Fitting an antibody to a charged helical surface

A surface crowded with charges is awkward to bind. Its polar groups are comfortable in water, and an antibody that covers them must replace the hydrogen bonds they lose without pushing like charges together. The site considered here, on a DUF7674 family protein from Pseudomonas, mixes acidic side chains with arginines and aromatic rings across helices and neighbouring loops.

The target sequence: MSHSSMPRLESIPAFYEFVRSAFPDIATKANRKYFDEWGDPLPQFEYSWFHSLANALNVQMNRGVAPGNHLPLFTLISDALGDCSAEVRNCIDVSFVENLFWQVPADKAEGYWQQLPDPLKQLYLQFHRRAPA

The starting antibody Fv, with its heavy-chain and light-chain variable domains: VH: EVQLVQSGAEVKKPGSSVKVSCKASGGNFRRSTISWVRQAPGQGLEWMGVIYLINGLTNYAQKFQGRVTITADESTSTAYMELSSLRSEDTAVYYCARFLPDDVGVDGQIYWGQGTLVTVSS VL: NFMLTQPHSVSESPGKTVTISCTRSSGRIVEHGVQWYQQRPGSAPTTVIYDDDARPSGVPDRFSGSIDSSSNSASLTISGLKTEDEADYYCQSTDYDLKVSVFGGGTKLTVL

Backbone model:
Amino acid sequence: MSHSSMPRLESIPAFYEFVRSAFPDIATKANRKYFDEWGDPLPQFEYSWFHSLANALNVQMNRGVAPGNHLPLFTLISDALGDCSAEVRNCIDVSFVENLFWQVPADKAEGYWQQLPDPLKQLYLQFHRRAPA
Amino acid sequence: EVQLVQSGAEVKKPGSSVKVSCKASGGNFRRSTISWVRQAPGQGLEWMGVIYLINGLTNYAQKFQGRVTITADESTSTAYMELSSLRSEDTAVYYCARFLPDDVGVDGQIYWGQGTLVTVSS
Amino acid sequence: NFMLTQPHSVSESPGKTVTISCTRSSGRIVEHGVQWYQQRPGSAPTTVIYDDDARPSGVPDRFSGSIDSSSNSASLTISGLKTEDEADYYCQSTDYDLKVSVFGGGTKLTVL
Repeated sequence: MSHSSMPRLESIPAFYEFVRSAFPDIATKANRKYFDEWGDPLPQFEYSWFHSLANALNVQMNRGVAPGNHLPLFTLISDALGDCSAEVRNCIDVSFVENLFWQVPADKAEGYWQQLPDPLKQLYLQFHRRAPA
Repeated sequence: EVQLVQSGAEVKKPGSSVKVSCKASGGNFRRSTISWVRQAPGQGLEWMGVIYLINGLTNYAQKFQGRVTITADESTSTAYMELSSLRSEDTAVYYCARFLPDDVGVDGQIYWGQGTLVTVSS
Repeated sequence: NFMLTQPHSVSESPGKTVTISCTRSSGRIVEHGVQWYQQRPGSAPTTVIYDDDARPSGVPDRFSGSIDSSSNSASLTISGLKTEDEADYYCQSTDYDLKVSVFGGGTKLTVL
């Protein structure tokens, strides 16, 4: 039950394993998204997996799952930004945050955006230049 | 709308090959996954293999490895399944099924072709 | 390799509820999404449940899917049975480690 303690994450594989262990339900959905698209693990699978995690969350938003159900995951990822390697920071920025809210209608995105931790909002706005809602 | 239209019924002799086509319309073809499934008379569904159009990767059921080849032609939005060294046990209806993963943000959908009867008899 | 085991047949009266099970022989069913297909006589299959519990557009909400991790099984539940629900039902799961997909043996639903 406890997954609040987070080590400094030096590598993307370690970050992947930490998230998968802490949030097995959404991680299983991310796995399905990845393998439904690619079939096999490609080199640097764990980096690309965070794109699939963003897509799985986008599906959750479209299905009307309340933002509170995933806030702990967003908080974990935001906390990782505070103390991680450059490669993990890049993965959160480019693989995860850049792809968040893709094809999510504004009315479904709004609650998630309002609760999204500020460090993740800043990364999103740096790339997209506007909020999804 | 998404539609899958398969080629017509075939009668083949043992030892020959058959190639069934599956033309897809609607959605982004390149971001599709196409599976082939067969059903012998009075029997259940049997998975044969899949092609991931985004990268051309194929996976085949062990039972068909070495006899089945799944291909696709983006310019015609058509997938193909070729089964070689036909035996009477290969008599079945062959279906293509299409998954559209570019429905990211919503649950994916799986669409089925109408089926192609292949009869293998001497 | 793994198998998906379904009952050969189930029957129930119109208006009632039926549940069709799909038990996976090895590996964890929760890791590999389960689909459910309906096939009426003489017709191609159609998808009624995708990814454990998702209903494609146009599928009535009386169709639902669920997973039971402790029994390593999936279930298709059809409430408010109608005579038009009489069909064969197949579960399917993909094993992303083995790179294969497997169908259950199928269940004939009779609505009496």

Residues are numbered sequentially along each chain, not by an antibody scheme. Every structure and effect described here is predicted, and none rests on a binding measurement.

In the starting model, the heavy-chain loops gather around the target stretch from D36 to D40 and also reach target N55, N62 and R63. Light-chain aspartates pair with target R32 and R63. Each candidate makes one swap in the incumbent, the best design so far, and is judged against it.

The first candidate carries light-chain Y96M, in CDR-L3. The tyrosine lies against target R32 and F35 and hydrogen bonds to target D36. Predicted affinity increases greatly, and this becomes the incumbent. The methionine rests against target N31 and F35, while light-chain H32 takes over hydrogen bonding to D36. Heavy-chain Y52 and P101 gain contact with target E37, though heavy-chain L57 loses touch with target D40. A slimmer, flexible side chain probably lets the surrounding loops settle better without leaving D36 unpartnered.

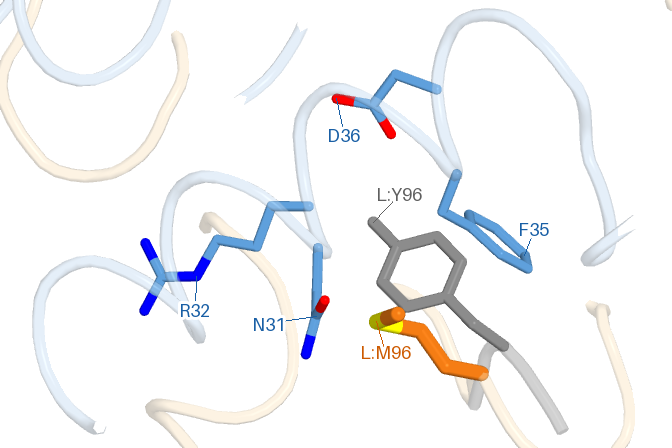
Light-chain Y96M beside target N31, R32, F35 and D36, with the old side chain in gray, the new one in orange and target residues in blue. In every panel, a dashed line is a polar contact in that particular model; the text counts only contacts that most of the models share.

Heavy-chain P101T changes the CDR-H3 proline that now touches target E37. The modelled interface improves by a wide margin, and the swap is kept. Threonine preserves that contact, and the gains appear further along the loop, where heavy-chain V104 meets target N58 and V59 and its backbone hydrogen bonds to target N62. Heavy-chain T33 loses its bond to the backbone of target D36. Proline restricts backbone geometry, so removing it may free the loop to lie along the target helix.

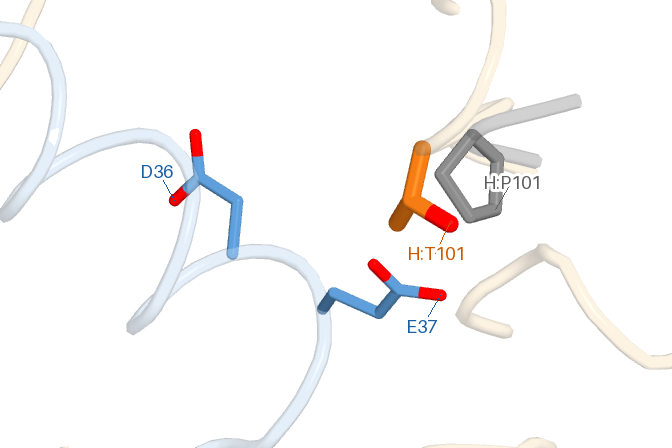
Heavy-chain P101T with target D36 and E37.

In CDR-H2, heavy-chain N55L replaces an asparagine that leans on target W38 and hydrogen bonds to its backbone. This candidate comes out behind in the prediction and is dropped. Leucine touches target W38 and L42, and a few contacts shift elsewhere, but its side chain cannot form a hydrogen bond. The added nonpolar contact apparently does not repay taking a partner away from the target backbone.

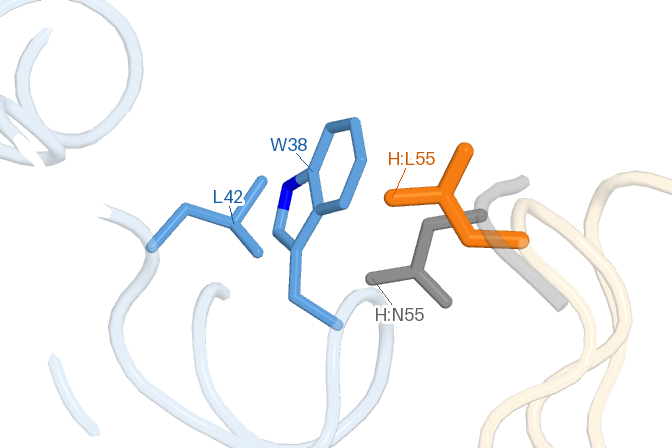
Heavy-chain N55L with target W38 and L42.

Heavy-chain D107E lengthens a CDR-H3 aspartate that pairs with target R63 in the starting model but has no lasting partner in the incumbent. The swap is predicted to be neutral, so aspartate stays. Glutamate finds no consistent contact either, which likely explains why the extra reach adds nothing.

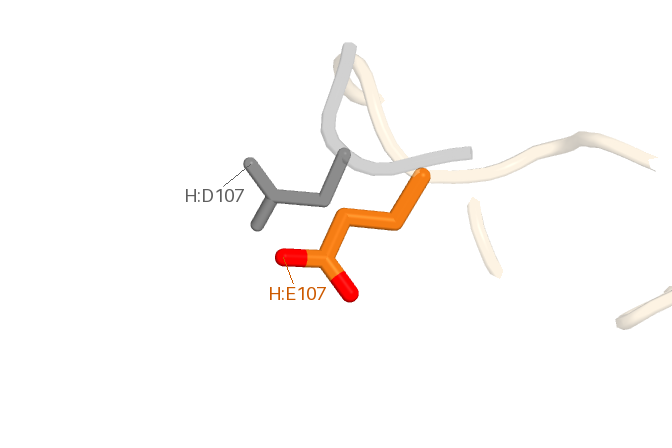
Heavy-chain D107E, with no target residue near enough to be drawn.

Next comes heavy-chain R31K in CDR-H1, where arginine forms a salt bridge with target E37. Predicted affinity is essentially unchanged, and the incumbent stands. Lysine makes the same bridge, suggesting that either positive group suits this spot.

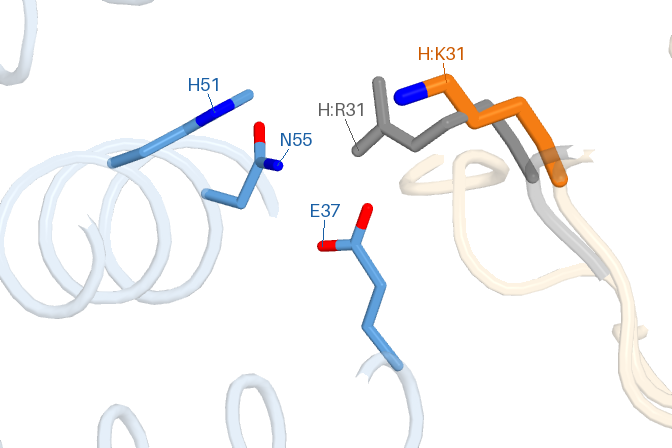
Heavy-chain R31K with target E37, H51 and N55.

Heavy-chain N59Y puts a ring in place of a CDR-H2 asparagine that has no regular contact with the target. The candidate comes out level in the prediction and is not carried forward. Tyrosine reaches target G39 and hydrogen bonds to target D40, but packing is lost between heavy-chain I54 and target E37, and between light-chain K99 and D40. The gains and losses may simply cancel.

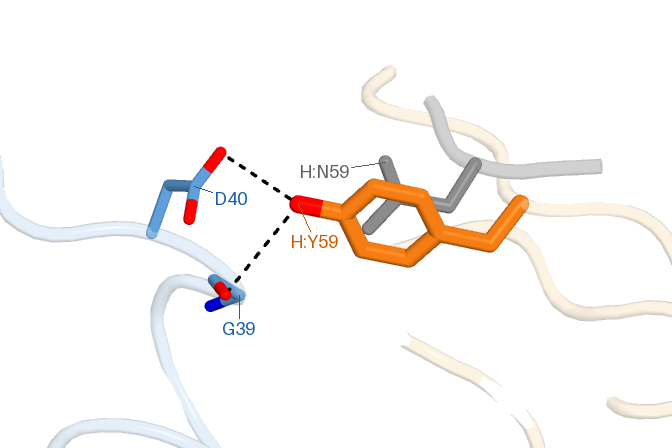
Heavy-chain N59Y with target G39 and D40.

Back in CDR-H1, heavy-chain T33N alters a threonine that by now only grazes target D36. This design is more likely to bind, by the model, and takes over as the incumbent. Asparagine hydrogen bonds to the D36 backbone, and heavy-chain T101 also closes against that residue, while heavy-chain Y52 parts from target E37. The amide reaches further than threonine's hydroxyl, which plausibly lets it restore the backbone bond lost with P101T.

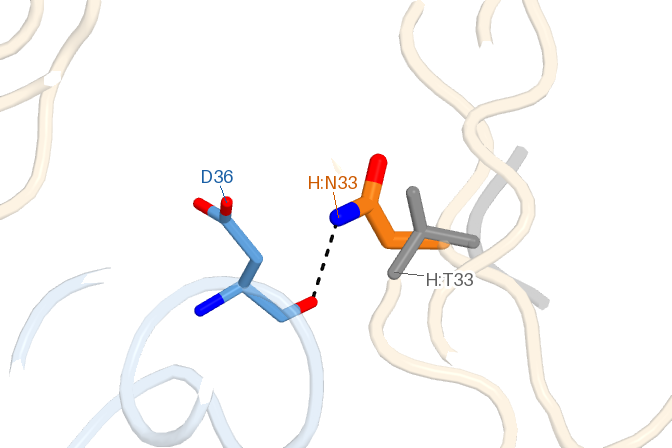
Heavy-chain T33N with target D36.

Light-chain V30Y enlarges a CDR-L1 residue that hydrogen bonds to target R32 through its own backbone. The modelled interface neither improves nor deteriorates appreciably, and valine remains. Tyrosine keeps the bond, and light-chain H32 gains some packing with target D36. Because the link to R32 runs through the main chain, the side chain probably matters little.

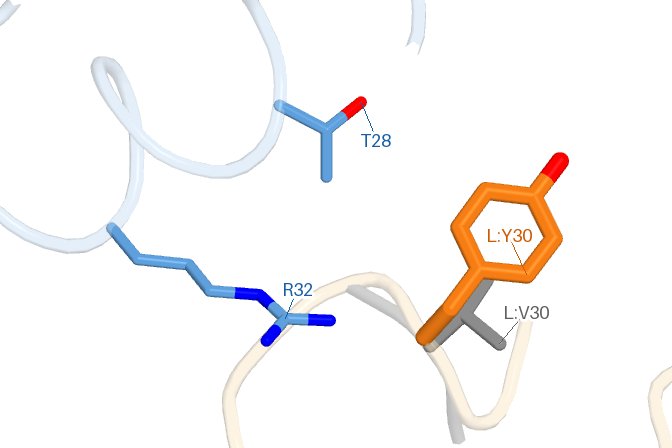
Light-chain V30Y with target T28 and R32.

Heavy-chain D103N removes the charge from a CDR-H3 aspartate that brushes target K33 and Q103. The predicted effect is neutral, and the swap is set aside. Asparagine still only skims target Q103, although the backbone of heavy-chain G105 gains a hydrogen bond to that residue. A charge so loosely engaged seems to count for little.

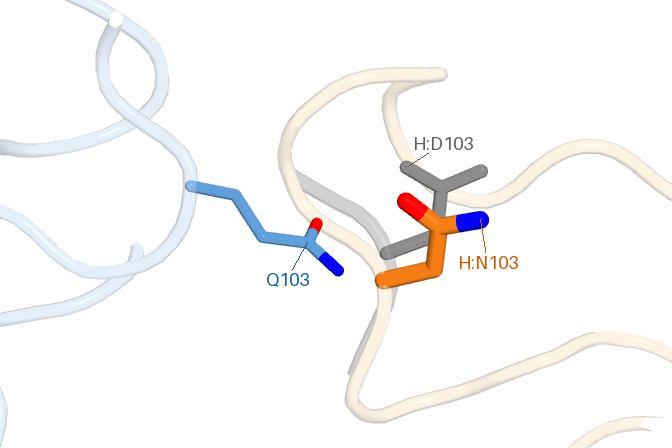
Heavy-chain D103N with target Q103.

In CDR-L2, light-chain D51E extends an aspartate that forms salt bridges with target R32 and R63. The candidate is about as likely to bind as the incumbent, by the model, so aspartate is retained. Glutamate holds R32, loses R63 and brings its charge near the similarly charged target D36. These changes look unfavorable, and the contacts do not explain the even result.

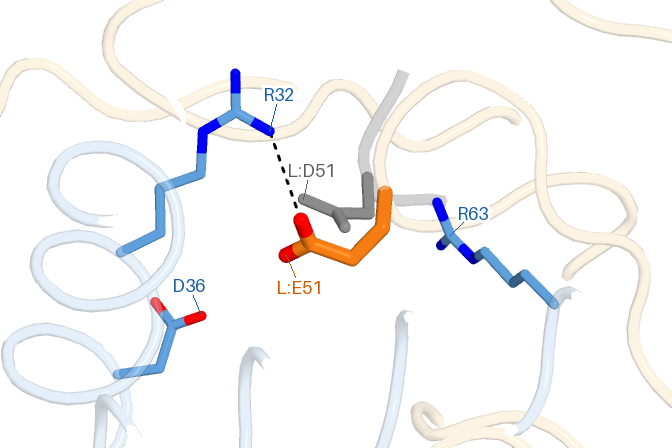
Light-chain D51E with target R32, D36 and R63.

Heavy-chain T101E revisits the CDR-H3 threonine, which sits against target D36 and E37. Predicted affinity decreases sharply, and threonine keeps its place. Glutamate touches target K33 and E37, bonds to K33 through its backbone and hydrogen bonds to target N55. Meanwhile heavy-chain V104 loses contact with target N55 and W102, and heavy-chain N55 loses its packing against target W38. A longer, negative side chain beside an acidic patch probably disturbs the seating of the loop, at a cost that the new hydrogen bonds cannot cover.

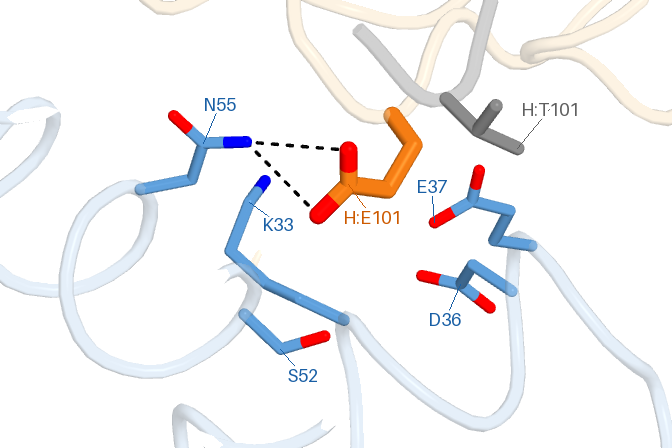
Heavy-chain T101E with target K33, D36, E37, S52 and N55.

Light-chain A54G trims the methyl group from a CDR-L2 residue at the fringe of target R63. The prediction puts the two designs roughly even, and alanine stays. Glycine has the same faint contact, so the methyl appears to contribute little.

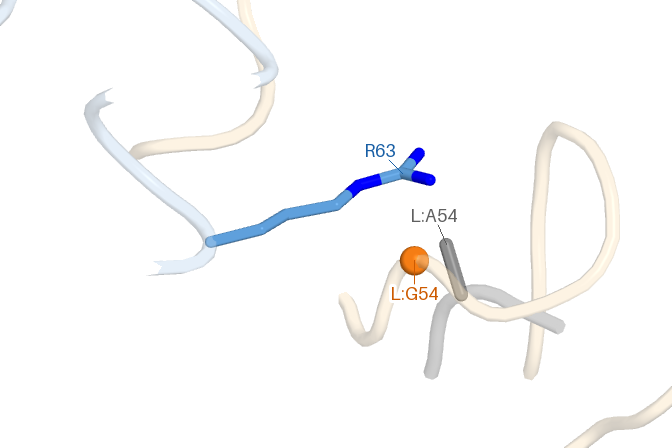
Light-chain A54G with target R63.

Heavy-chain R31Y exchanges the arginine that lies along target E37, and pairs with its charge, for an uncharged ring. Predicted affinity holds about steady, leaving the incumbent in place. Tyrosine loses the salt bridge and hardly reaches E37. Taken with the lysine result, this suggests that the bridge is worth little, perhaps because water competes well for both charges.

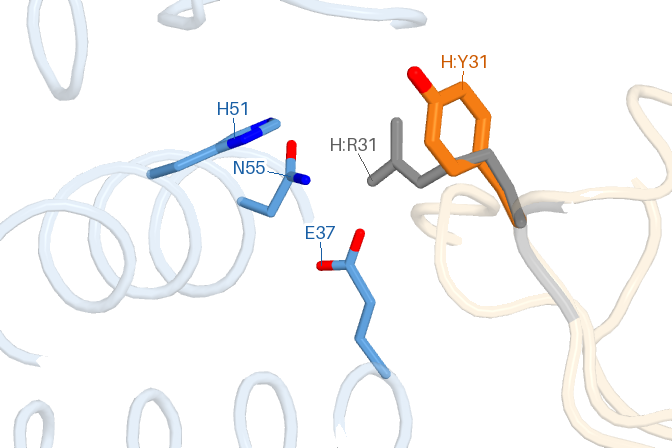
Heavy-chain R31Y with target E37, H51 and N55.

Heavy-chain D103Q places a longer amide where aspartate makes glancing contact with target K33 and Q103. It is predicted to be neutral and is not adopted. The new glutamine hydrogen bonds to target Q103, and light-chain H32 gains packing with target D36, but the backbone of heavy-chain V104 releases target N62. This looks like a trade between interactions of similar value.

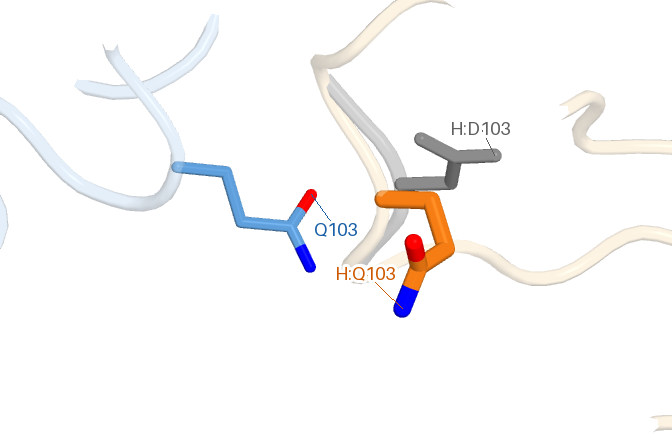
Heavy-chain D103Q with target Q103.

Heavy-chain N55R returns to the CDR-H2 asparagine that touches target W38 and bonds to its backbone. The candidate comes out on a par in the prediction, and asparagine is kept. Arginine hydrogen bonds to the backbones of target W38 and D40 and lies against target W38 and L42. Both leucine and arginine reach L42, but only arginine preserves the backbone bond, so that bond is the likelier requirement.

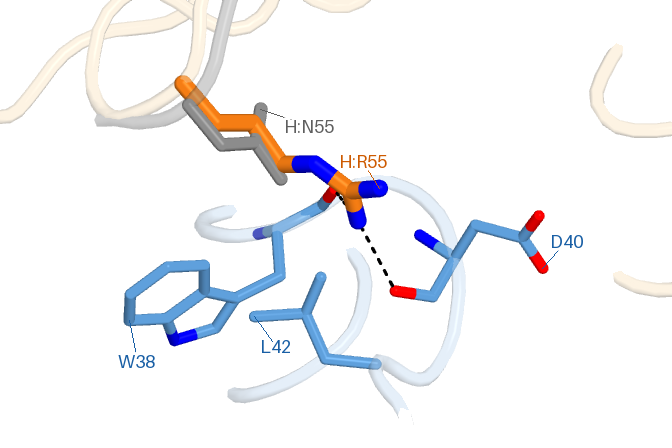
Heavy-chain N55R with target W38, D40 and L42.

The best design overall combines light-chain Y96M with heavy-chain P101T and T33N. It comes out far ahead of the start in the prediction, and its interface is modelled with confidence.

Its sequence: VH: EVQLVQSGAEVKKPGSSVKVSCKASGGNFRRSNISWVRQAPGQGLEWMGVIYLINGLTNYAQKFQGRVTITADESTSTAYMELSSLRSEDTAVYYCARFLTDDVGVDGQIYWGQGTLVTVSS VL: NFMLTQPHSVSESPGKTVTISCTRSSGRIVEHGVQWYQQRPGSAPTTVIYDDDARPSGVPDRFSGSIDSSSNSASLTISGLKTEDEADYYCQSTDMDLKVSVFGGGTKLTVL

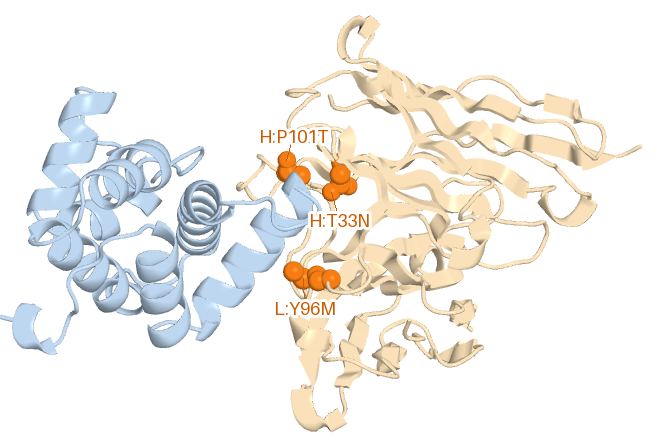
The whole final complex, with the target in pale blue, the antibody in pale orange and the side chains that differ from the start as orange spheres.

The predictions favor a binder that meets target D36 to W38 with close packing and hydrogen bonds to the target backbone. Asparagine supplies such a bond at heavy-chain 33, as does asparagine or arginine at heavy-chain 55, while heavy-chain Y52, I54 and F99 provide nonpolar surface. At heavy-chain 101, small, uncharged threonine is preferred, with heavy-chain V104 seated between the target helix around N58 and the loop bearing target W102. At light-chain 96, flexible methionine suits target F35 and its surroundings better than tyrosine does.

Light-chain D51, D52 and D53 meet the target arginines R32 and R63, and light-chain K99 pairs with target D40, although not every salt bridge appears necessary. The swaps tried at heavy-chain 31, 59, 103 and 107 and light-chain 30, 51 and 54 make little predicted difference, even when they add contacts. The choices to avoid, by the model, are proline or glutamate at heavy-chain 101 and a side chain at heavy-chain 55 that cannot hydrogen bond to the target backbone.